An exposed leucine on a strand marked the binding site on the target, a CENP-V/GFA domain-containing protein from leotiomyceta. A helical minibinder of 75 residues lay across it.

Target sequence: MTSGRCMCGELRYEYQGEPLQKALCHCLTCRRLSGSTYTTNILVPEKAYKVTVGSPKTYSTKQDSGMMLTYSFCATCGCTISKIGDAEDFKGIVIVQAGSLDDDAVFKATDPQAELWVSRRVPWLSAMEGRAQMAEFH

Starting binder: GLTLPELNAEIARLKAQLPSMTADQLREVYRFAQREVRRLRRFEPRSDAEDKDKIRLIFNNHHLAALVKKELARQ

Computed backbone of the complex, before any changes:
């Protein structure tokens, strides 16, 4: 069982089992919602995920692919803990933000299998060698 | 069609062989990956384990397709 939280601790979650997928995403939406070059994403089944403390605030926006992305964040401190997307391949999936994990060892062991939206990767960052490089993803 | 375990093994085999494939073989792998995504979207899982395997295999086929495109560009 894996757990995470927002910065202030008022919003907390858990998920069971191994992730379905782990990936970096360089898309514009991920850049803006994180204030960083990319997000680090852990995909888990919705059935295996639950908010254990608090209630998230949400915001929905249309990604460049046309998918509606909804991200969940703490109404007090603003920390984003998860996202969901309405594309077919994301049905029944919660996208956990790895930076919100409680256990540092689990965070360090994330080791993404793929990078998404690599057409938007900034030129001063290198591609992760040996990992799938996907120009766009929806 | 392949069972979920057979598809998992086939994806792994194809990934290992990409560098040795001709352009025509690579295009065939790409079409295979896309067909399997469409088949998996229609697949009705009978357990939580099958549901997780279905989802993992959809993403693994997307990854295979991306690796094929990279190999075609390299050649």
């Amino acid at each position: 069982m894996t757990s995470g939280r927002c910065m202030c601790g008022e919003l907390r979650y858990e998920y069971q089992g191994e992730p379905l997928q782990k990936a970096l995403c360089h898309c514009l939406t991920c850049r803006r919602l994180s204030g960083s070059t990319y997000t680090t994403n852990i995909l888990v089944p919705e059935k295996a995920y639950k908010v254990t403390v608090g209630s998230p605030k949400t915001y929905s926006t249309k990604q460049d692919s046309g998918m509606m992305l909804t991200y969940s964040f703490c109404a007090t401190c603003g920390c984003t803990i998860s996202k969901i997307g309405d594309a077919e391949d994301f049905k029944g999936i919660v996208i956990v933000q790895a930076g919100s994990l409680d256990d540092d060892a689990v965070f360090k062991a994330t080791d993404p299998q793929a990078e998404l939206w690599v057409s938007r990767r900034v030129p001063w960052l290198s591609a992760m060698e040996g990992r799938a490089q996907m120009a766009e993803f929806h | 069609g392949l069972t979920l375990p057979e598809l998992n093994a086939e994806i792994a085999r194809l990934k290992a062989q990409l560098p040795s494939m001709t352009a025509d073989q690579l295009r065939e792998v790409y079409r295979f990956a896309q067909r399997e995504v469409r088949r998996l979207r229609r697949f009705e899982p009978r357990s939580d384990a099958e549901d997780k395997d279905k989802i993992r295999l959809i993403f693994n086929n997307h990854h295979l397709a991306a690796l094929v495109k990279k190999e075609l560009a390299r050649q």

That leucine, target L20, met K52, I55 and R56 on the binder's third helix, which supplied most of the interface. All structures here, and every verdict on whether a mutation helped, hurt or left binding alone, came from computation rather than measurement.

## Trial 1

R41M/R56A/F59Q made predicted binding much weaker than in the starting design. Binder R41, on helix 2, had formed a salt bridge with target D89. On helix 3, R56 had hydrogen-bonded to the backbone of target E18 and P19, and F59 had rested among target L43, F90, I93 and F137. The variant could not be placed reliably. Losing either arginine or the hydrophobic ring could have been responsible.

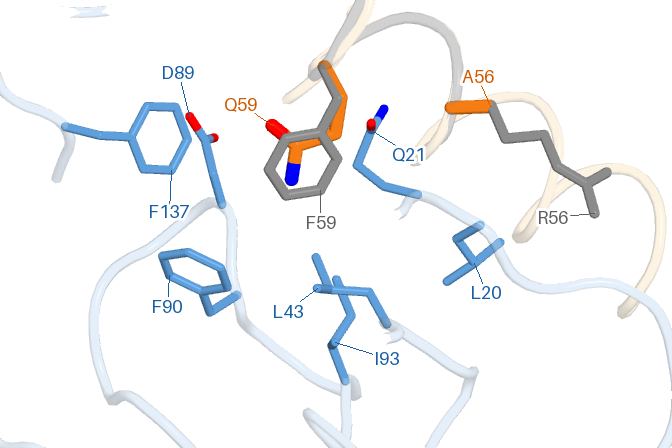
F59Q and R56A on the earlier pose near target L20, L43 and I93, with old side chains gray, new ones orange and target residues blue. Here and below, any dashes link polar atoms that lie close in one sampled model; only those that persist from model to model count as bonds in the text.

## Trial 2

With V37I/H62F/A65G, predicted affinity decreased sharply, and no dependable pose emerged. Binder H62 had hydrogen-bonded to target D89, which a phenylalanine side chain cannot do. Binder V37 had only grazed that aspartate, and A65 had no lasting contact, although glycine tends to destabilize a helix. Both the missing polar group and a looser helix were plausible causes.

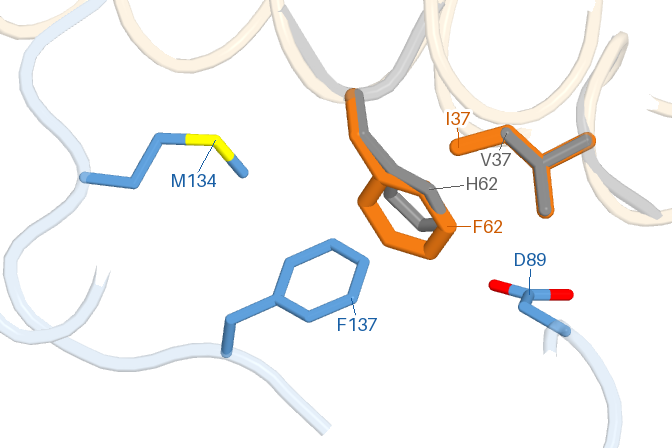
H62F and V37I overlaid on the earlier pose, beside target D89, M134 and F137.

## Trial 3

V37L/R41N/H63R weakened predicted binding, so the starting design remained the current lead. Binder H63 had nestled among target Q21, A114, A132 and M134, where a long, charged arginine may have fitted poorly. Asparagine at binder position 41 also lacked the charge to pair with target D89. The variant's placement was uncertain, leaving both explanations tentative.

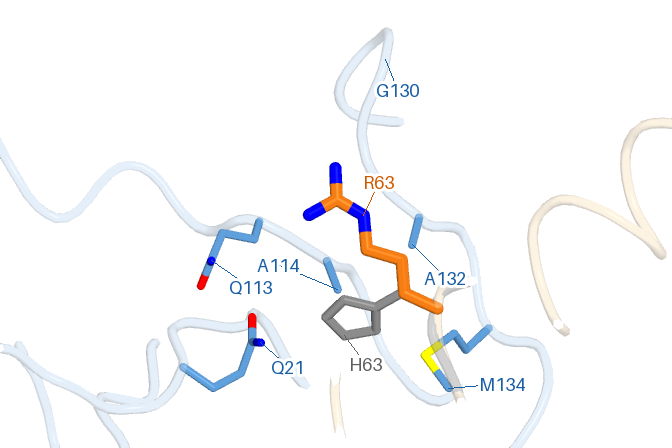
H63R on the earlier pose, among target Q21, A114, A132 and M134.

## Trial 4

K52A increased predicted affinity greatly and gave the new current lead. The binder's lysine had pressed against target L20 and P45, whereas alanine only brushed the leucine. Farther along helix 3, binder A66 and L67 gained contacts with target M134 and A132, respectively, while binder F59 and H62 left target F137. Removing a long, charged side chain from a nonpolar surface probably let the helix settle better. A residue can touch the target and still be a burden.

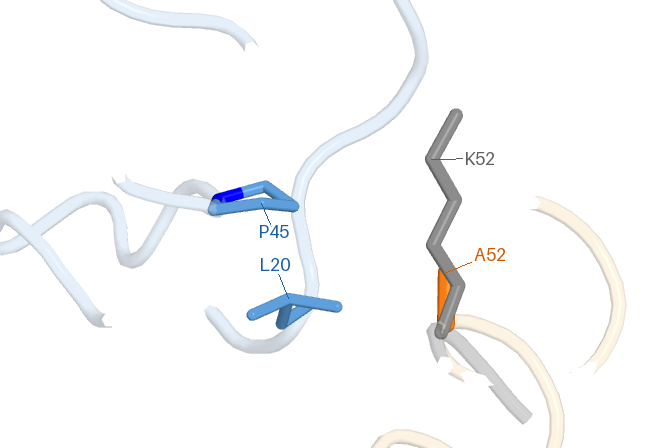
K52A beside target L20 and P45.

## Trial 5

Predicted binding was far weaker after R56L/H63D/A66L, and the binder shifted. Leucine at position 56 could not make the arginine's hydrogen bonds to target E18 and P19, and lay instead on target A132 and M134. Binder D63 bonded to the backbone of target A135 and E136, with binder L66 against the latter. These contacts apparently could not compensate for the old arrangement, including the salt bridge from binder D48 to target K47.

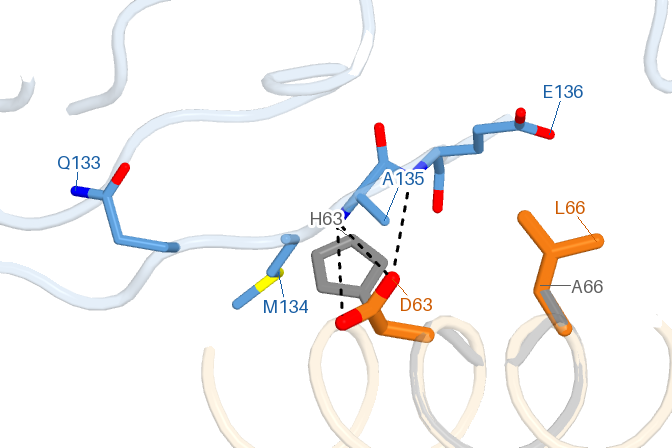
H63D and A66L near target M134, A135 and E136, with the old binder laid onto the new pose.

## Trial 6

I55L/R56F/H62Y brought a large decrease in predicted affinity. In the current lead, binder I55 had touched target L20, and binder H62 target H138. The variant had no reliable pose, but R56F was a reasonable suspect: a phenyl ring can cover a leucine, yet has no hydrogen-bond donors to offer the backbone of target E18 and P19.

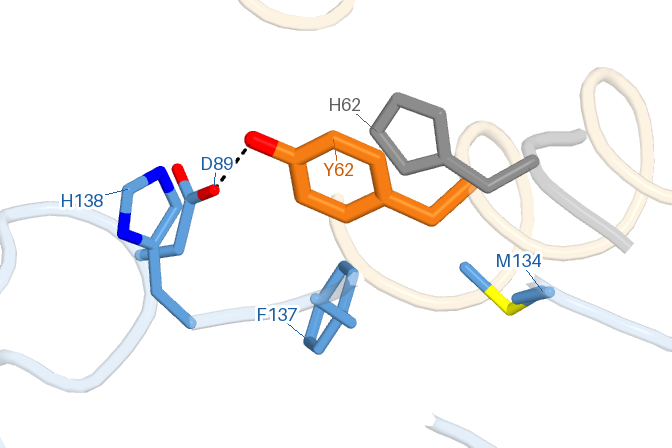
H62Y with target D89, M134, F137 and H138.

## Trial 7

R41K/I55L/L67K strengthened predicted binding, and all three mutations were carried forward. Binder K41 kept the salt bridge to target D89, and binder L55 stayed on target L20. Binder K67 still lay against target A132 but added a hydrogen bond to the backbone of target G130, as lysine's nonpolar stem and charged tip allow. Binder H63 also gained a hydrogen bond to target Q21. These bonds may have helped, though no mutation was tested alone.

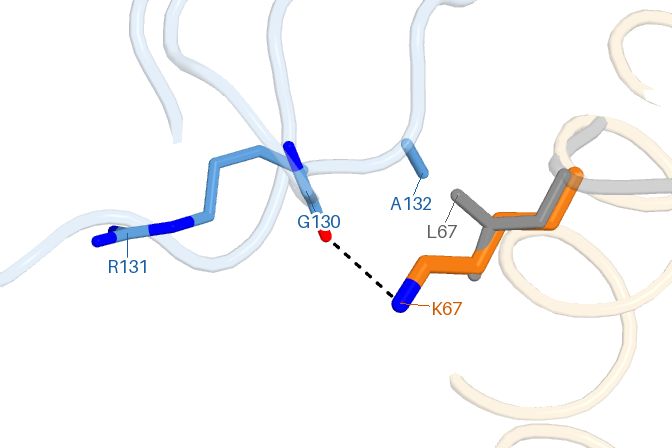
L67K alongside target G130, R131 and A132.

## Trial 8

Predicted affinity decreased steeply with K41R/F59E/K70R, and the binder's position became uncertain. Arginine had already served at binder position 41, and binder K70 had scarcely reached target Q133. Suspicion therefore fell on F59E. The ring had covered target L20, Q21, L43 and I93, a largely hydrophobic patch where burying a carboxylate would be costly.

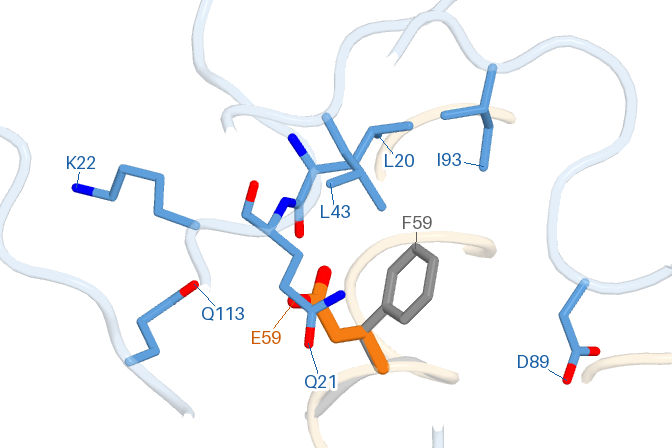
F59E superimposed on the earlier pose, facing target L20, Q21, L43 and I93.

## Trial 9

R56M alone left predicted binding much weaker. Methionine is long and flexible enough to lie on target L20, but cannot replace arginine's hydrogen bonds to the backbone of target E18 and P19. Although no trustworthy pose was obtained, this trial isolated binder position 56 and suggested that its charged, hydrogen-bonding tip mattered, consistent with the alanine, leucine and phenylalanine variants.

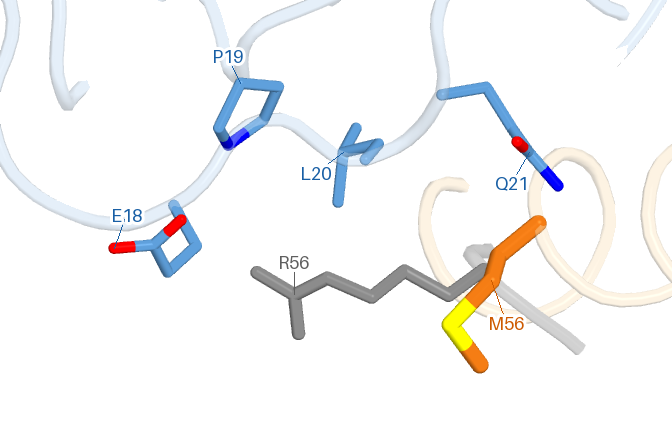
R56M next to target E18, P19, L20 and Q21.

## Trial 10

H62K/H63F/V68I decreased predicted affinity. Binder K62 formed a salt bridge with target D89, while position 68 remained without steady contact. Binder F63 kept the histidine's neighbors but lost its hydrogen bond to target Q21, which bonded to binder N60 instead. Binder F59 also slipped off target L20. Those losses may have outweighed the new charge pair.

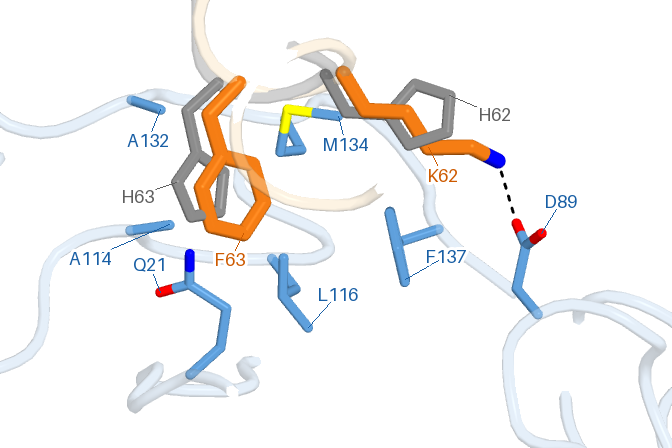
H63F and H62K near target Q21, D89, A114 and M134.

## Trial 11

The single mutation H63I gave weaker predicted binding. Isoleucine still touched target Q21, A114 and A132, but gave up the hydrogen bond to Q21 and the contact with target M134. Binder R56 also lost its bonds to the target backbone, despite gains elsewhere on the helix. Histidine's flat, polar ring seemed to seat the helix better than a branched hydrocarbon did.

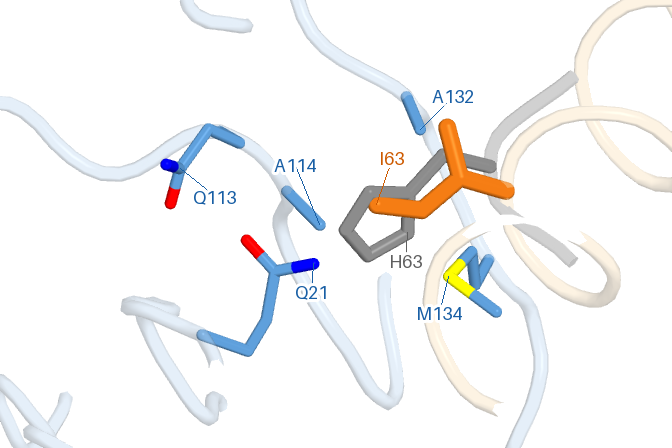
H63I among target Q21, A114, A132 and M134.

## Trial 12

After L55M/F59L/K70L, predicted binding was weaker. Binder M55 kept target L20 and reached target I93, while binder L70 made no steady contact. Binder L59 retained target L20 and Q21 but no longer reached L43 or I93. Hydrophobic character alone was probably insufficient at position 59, where the larger ring had spanned more of the target's strands.

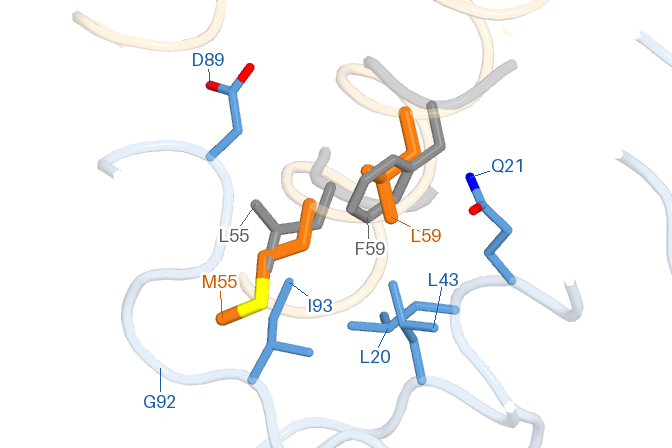
F59L and L55M with target L20, Q21, L43 and I93.

## Trial 13

D48E caused a large drop in predicted affinity. Binder D48, near the start of helix 3, had formed a salt bridge with target K47. Glutamate preserves the charge but adds a methylene group, which may have upset that pairing or the local shape of the helix. Without a dependable pose, the contacts could not settle the cause.

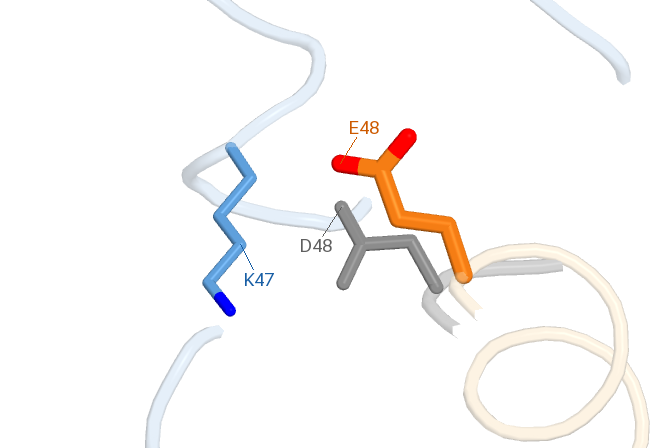
D48E laid onto the earlier pose, opposite target K47.

## Trial 14

Predicted binding became far weaker with D48E/A52L/L55V, and the variant could not be positioned with confidence. Leucine restored bulk at binder position 52, beside target L20 and P45, and valine shortened binder residue 55, which had lain on target L20. Either might have hurt, but D48E had been very damaging alone, so neither could be judged.

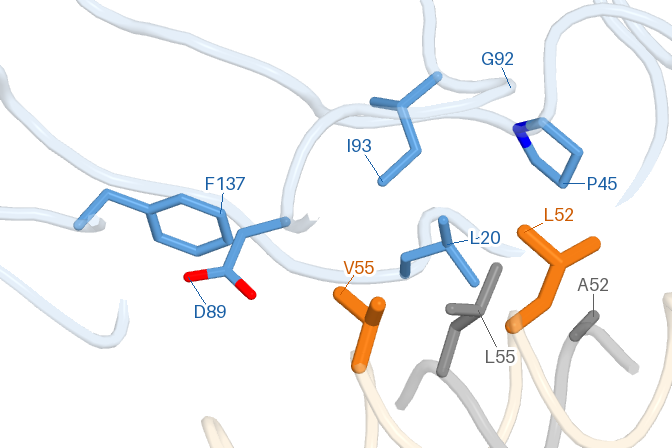
A52L and L55V near target L20, P45 and I93.

## Trial 15

H62R/K67L/K70T increased predicted affinity, and this variant became the current lead. Binder R62 kept the contact with target H138 and added a salt bridge to target D89, already a partner of binder K41. Binder L67 surrendered the hydrogen bond to target G130 but lay against target R131 and A132, and binder A66 now met that alanine too. Binder T70, like the lysine, only skimmed target Q133. The added charge pair and closer packing could both have contributed.

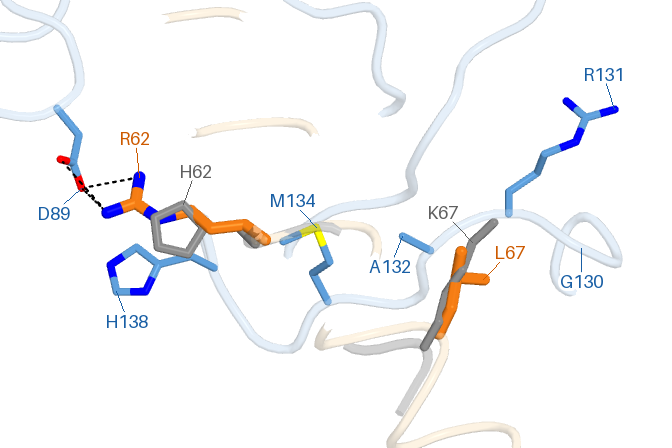
K67L and H62R beside target D89, R131, A132 and H138.

## Trial 16

With R62H/H63F/A66L, predicted binding was much weaker, and the pose was unresolved. The mutations removed the arginine that had paired with target D89 and the histidine that had bonded to target Q21. They also put a larger side chain where binder A66 had fitted against target A132. Lost polar contacts and crowding were both possible reasons.

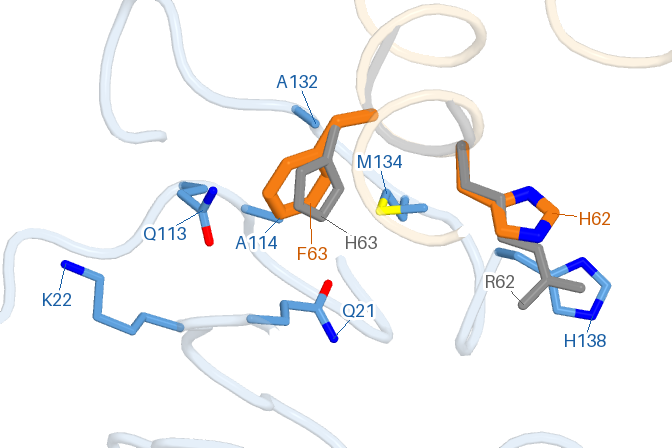
H63F and R62H on the earlier pose, near target Q21, A114, M134 and H138.

## Trial 17

R62Y left predicted affinity essentially unchanged, and the current lead kept its arginine. Binder Y62 leaned on target D89 and H138, replacing the salt bridge to the aspartate with a hydrogen bond. A positive charge thus appeared dispensable here when the side chain could reach the same partners and donate a hydrogen bond.

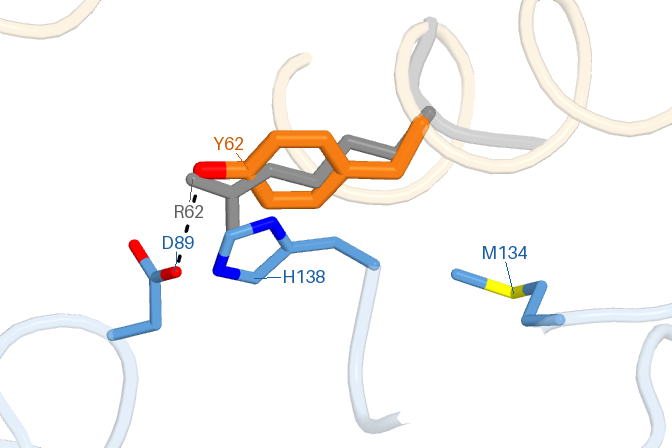
R62Y with target D89, M134 and H138.

## What the predictions favored

The best design overall came from trial 15, with far stronger predicted binding than the start and a confidently modelled interface. It carried R41K/K52A/I55L/H62R/K70T, position 67 having returned to leucine.

Final binder: GLTLPELNAEIARLKAQLPSMTADQLREVYRFAQREVRRLKRFEPRSDAEDADKLRLIFNNRHLAALVKTELARQ

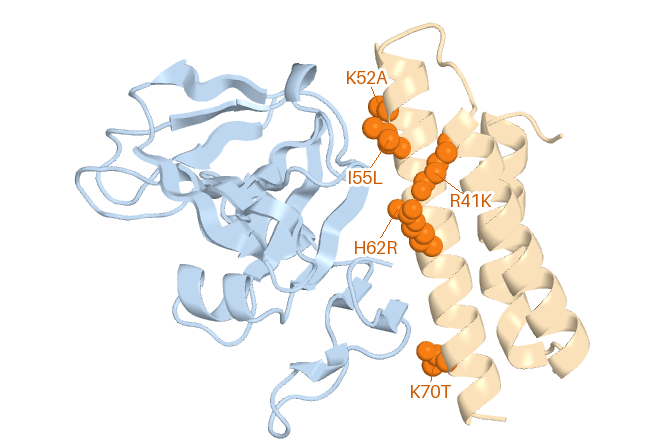
The whole final complex, with the target pale blue, the binder pale orange and side chains that differ from the start as orange spheres.

The predictions favored a helix anchored by binder D48, R56, F59 and H63. Aspartate at 48 paired with target K47, and arginine at 56 bonded to the backbone of target E18 and P19. Phenylalanine at 59 covered target L20, L43 and I93, while histidine at 63 combined close packing with a hydrogen bond to target Q21.

Around these anchors, the preferred binder had a small alanine at 52, leucines at 55 and 67, a positive side chain at 41, and arginine or tyrosine at 62 to engage target D89. The clearest things to avoid in the binder were lysine at 52, glutamate at 48, and nonpolar replacements for R56 or H63. Combined mutations also argued, less directly, against a smaller or polar residue at 59 and added bulk at 66.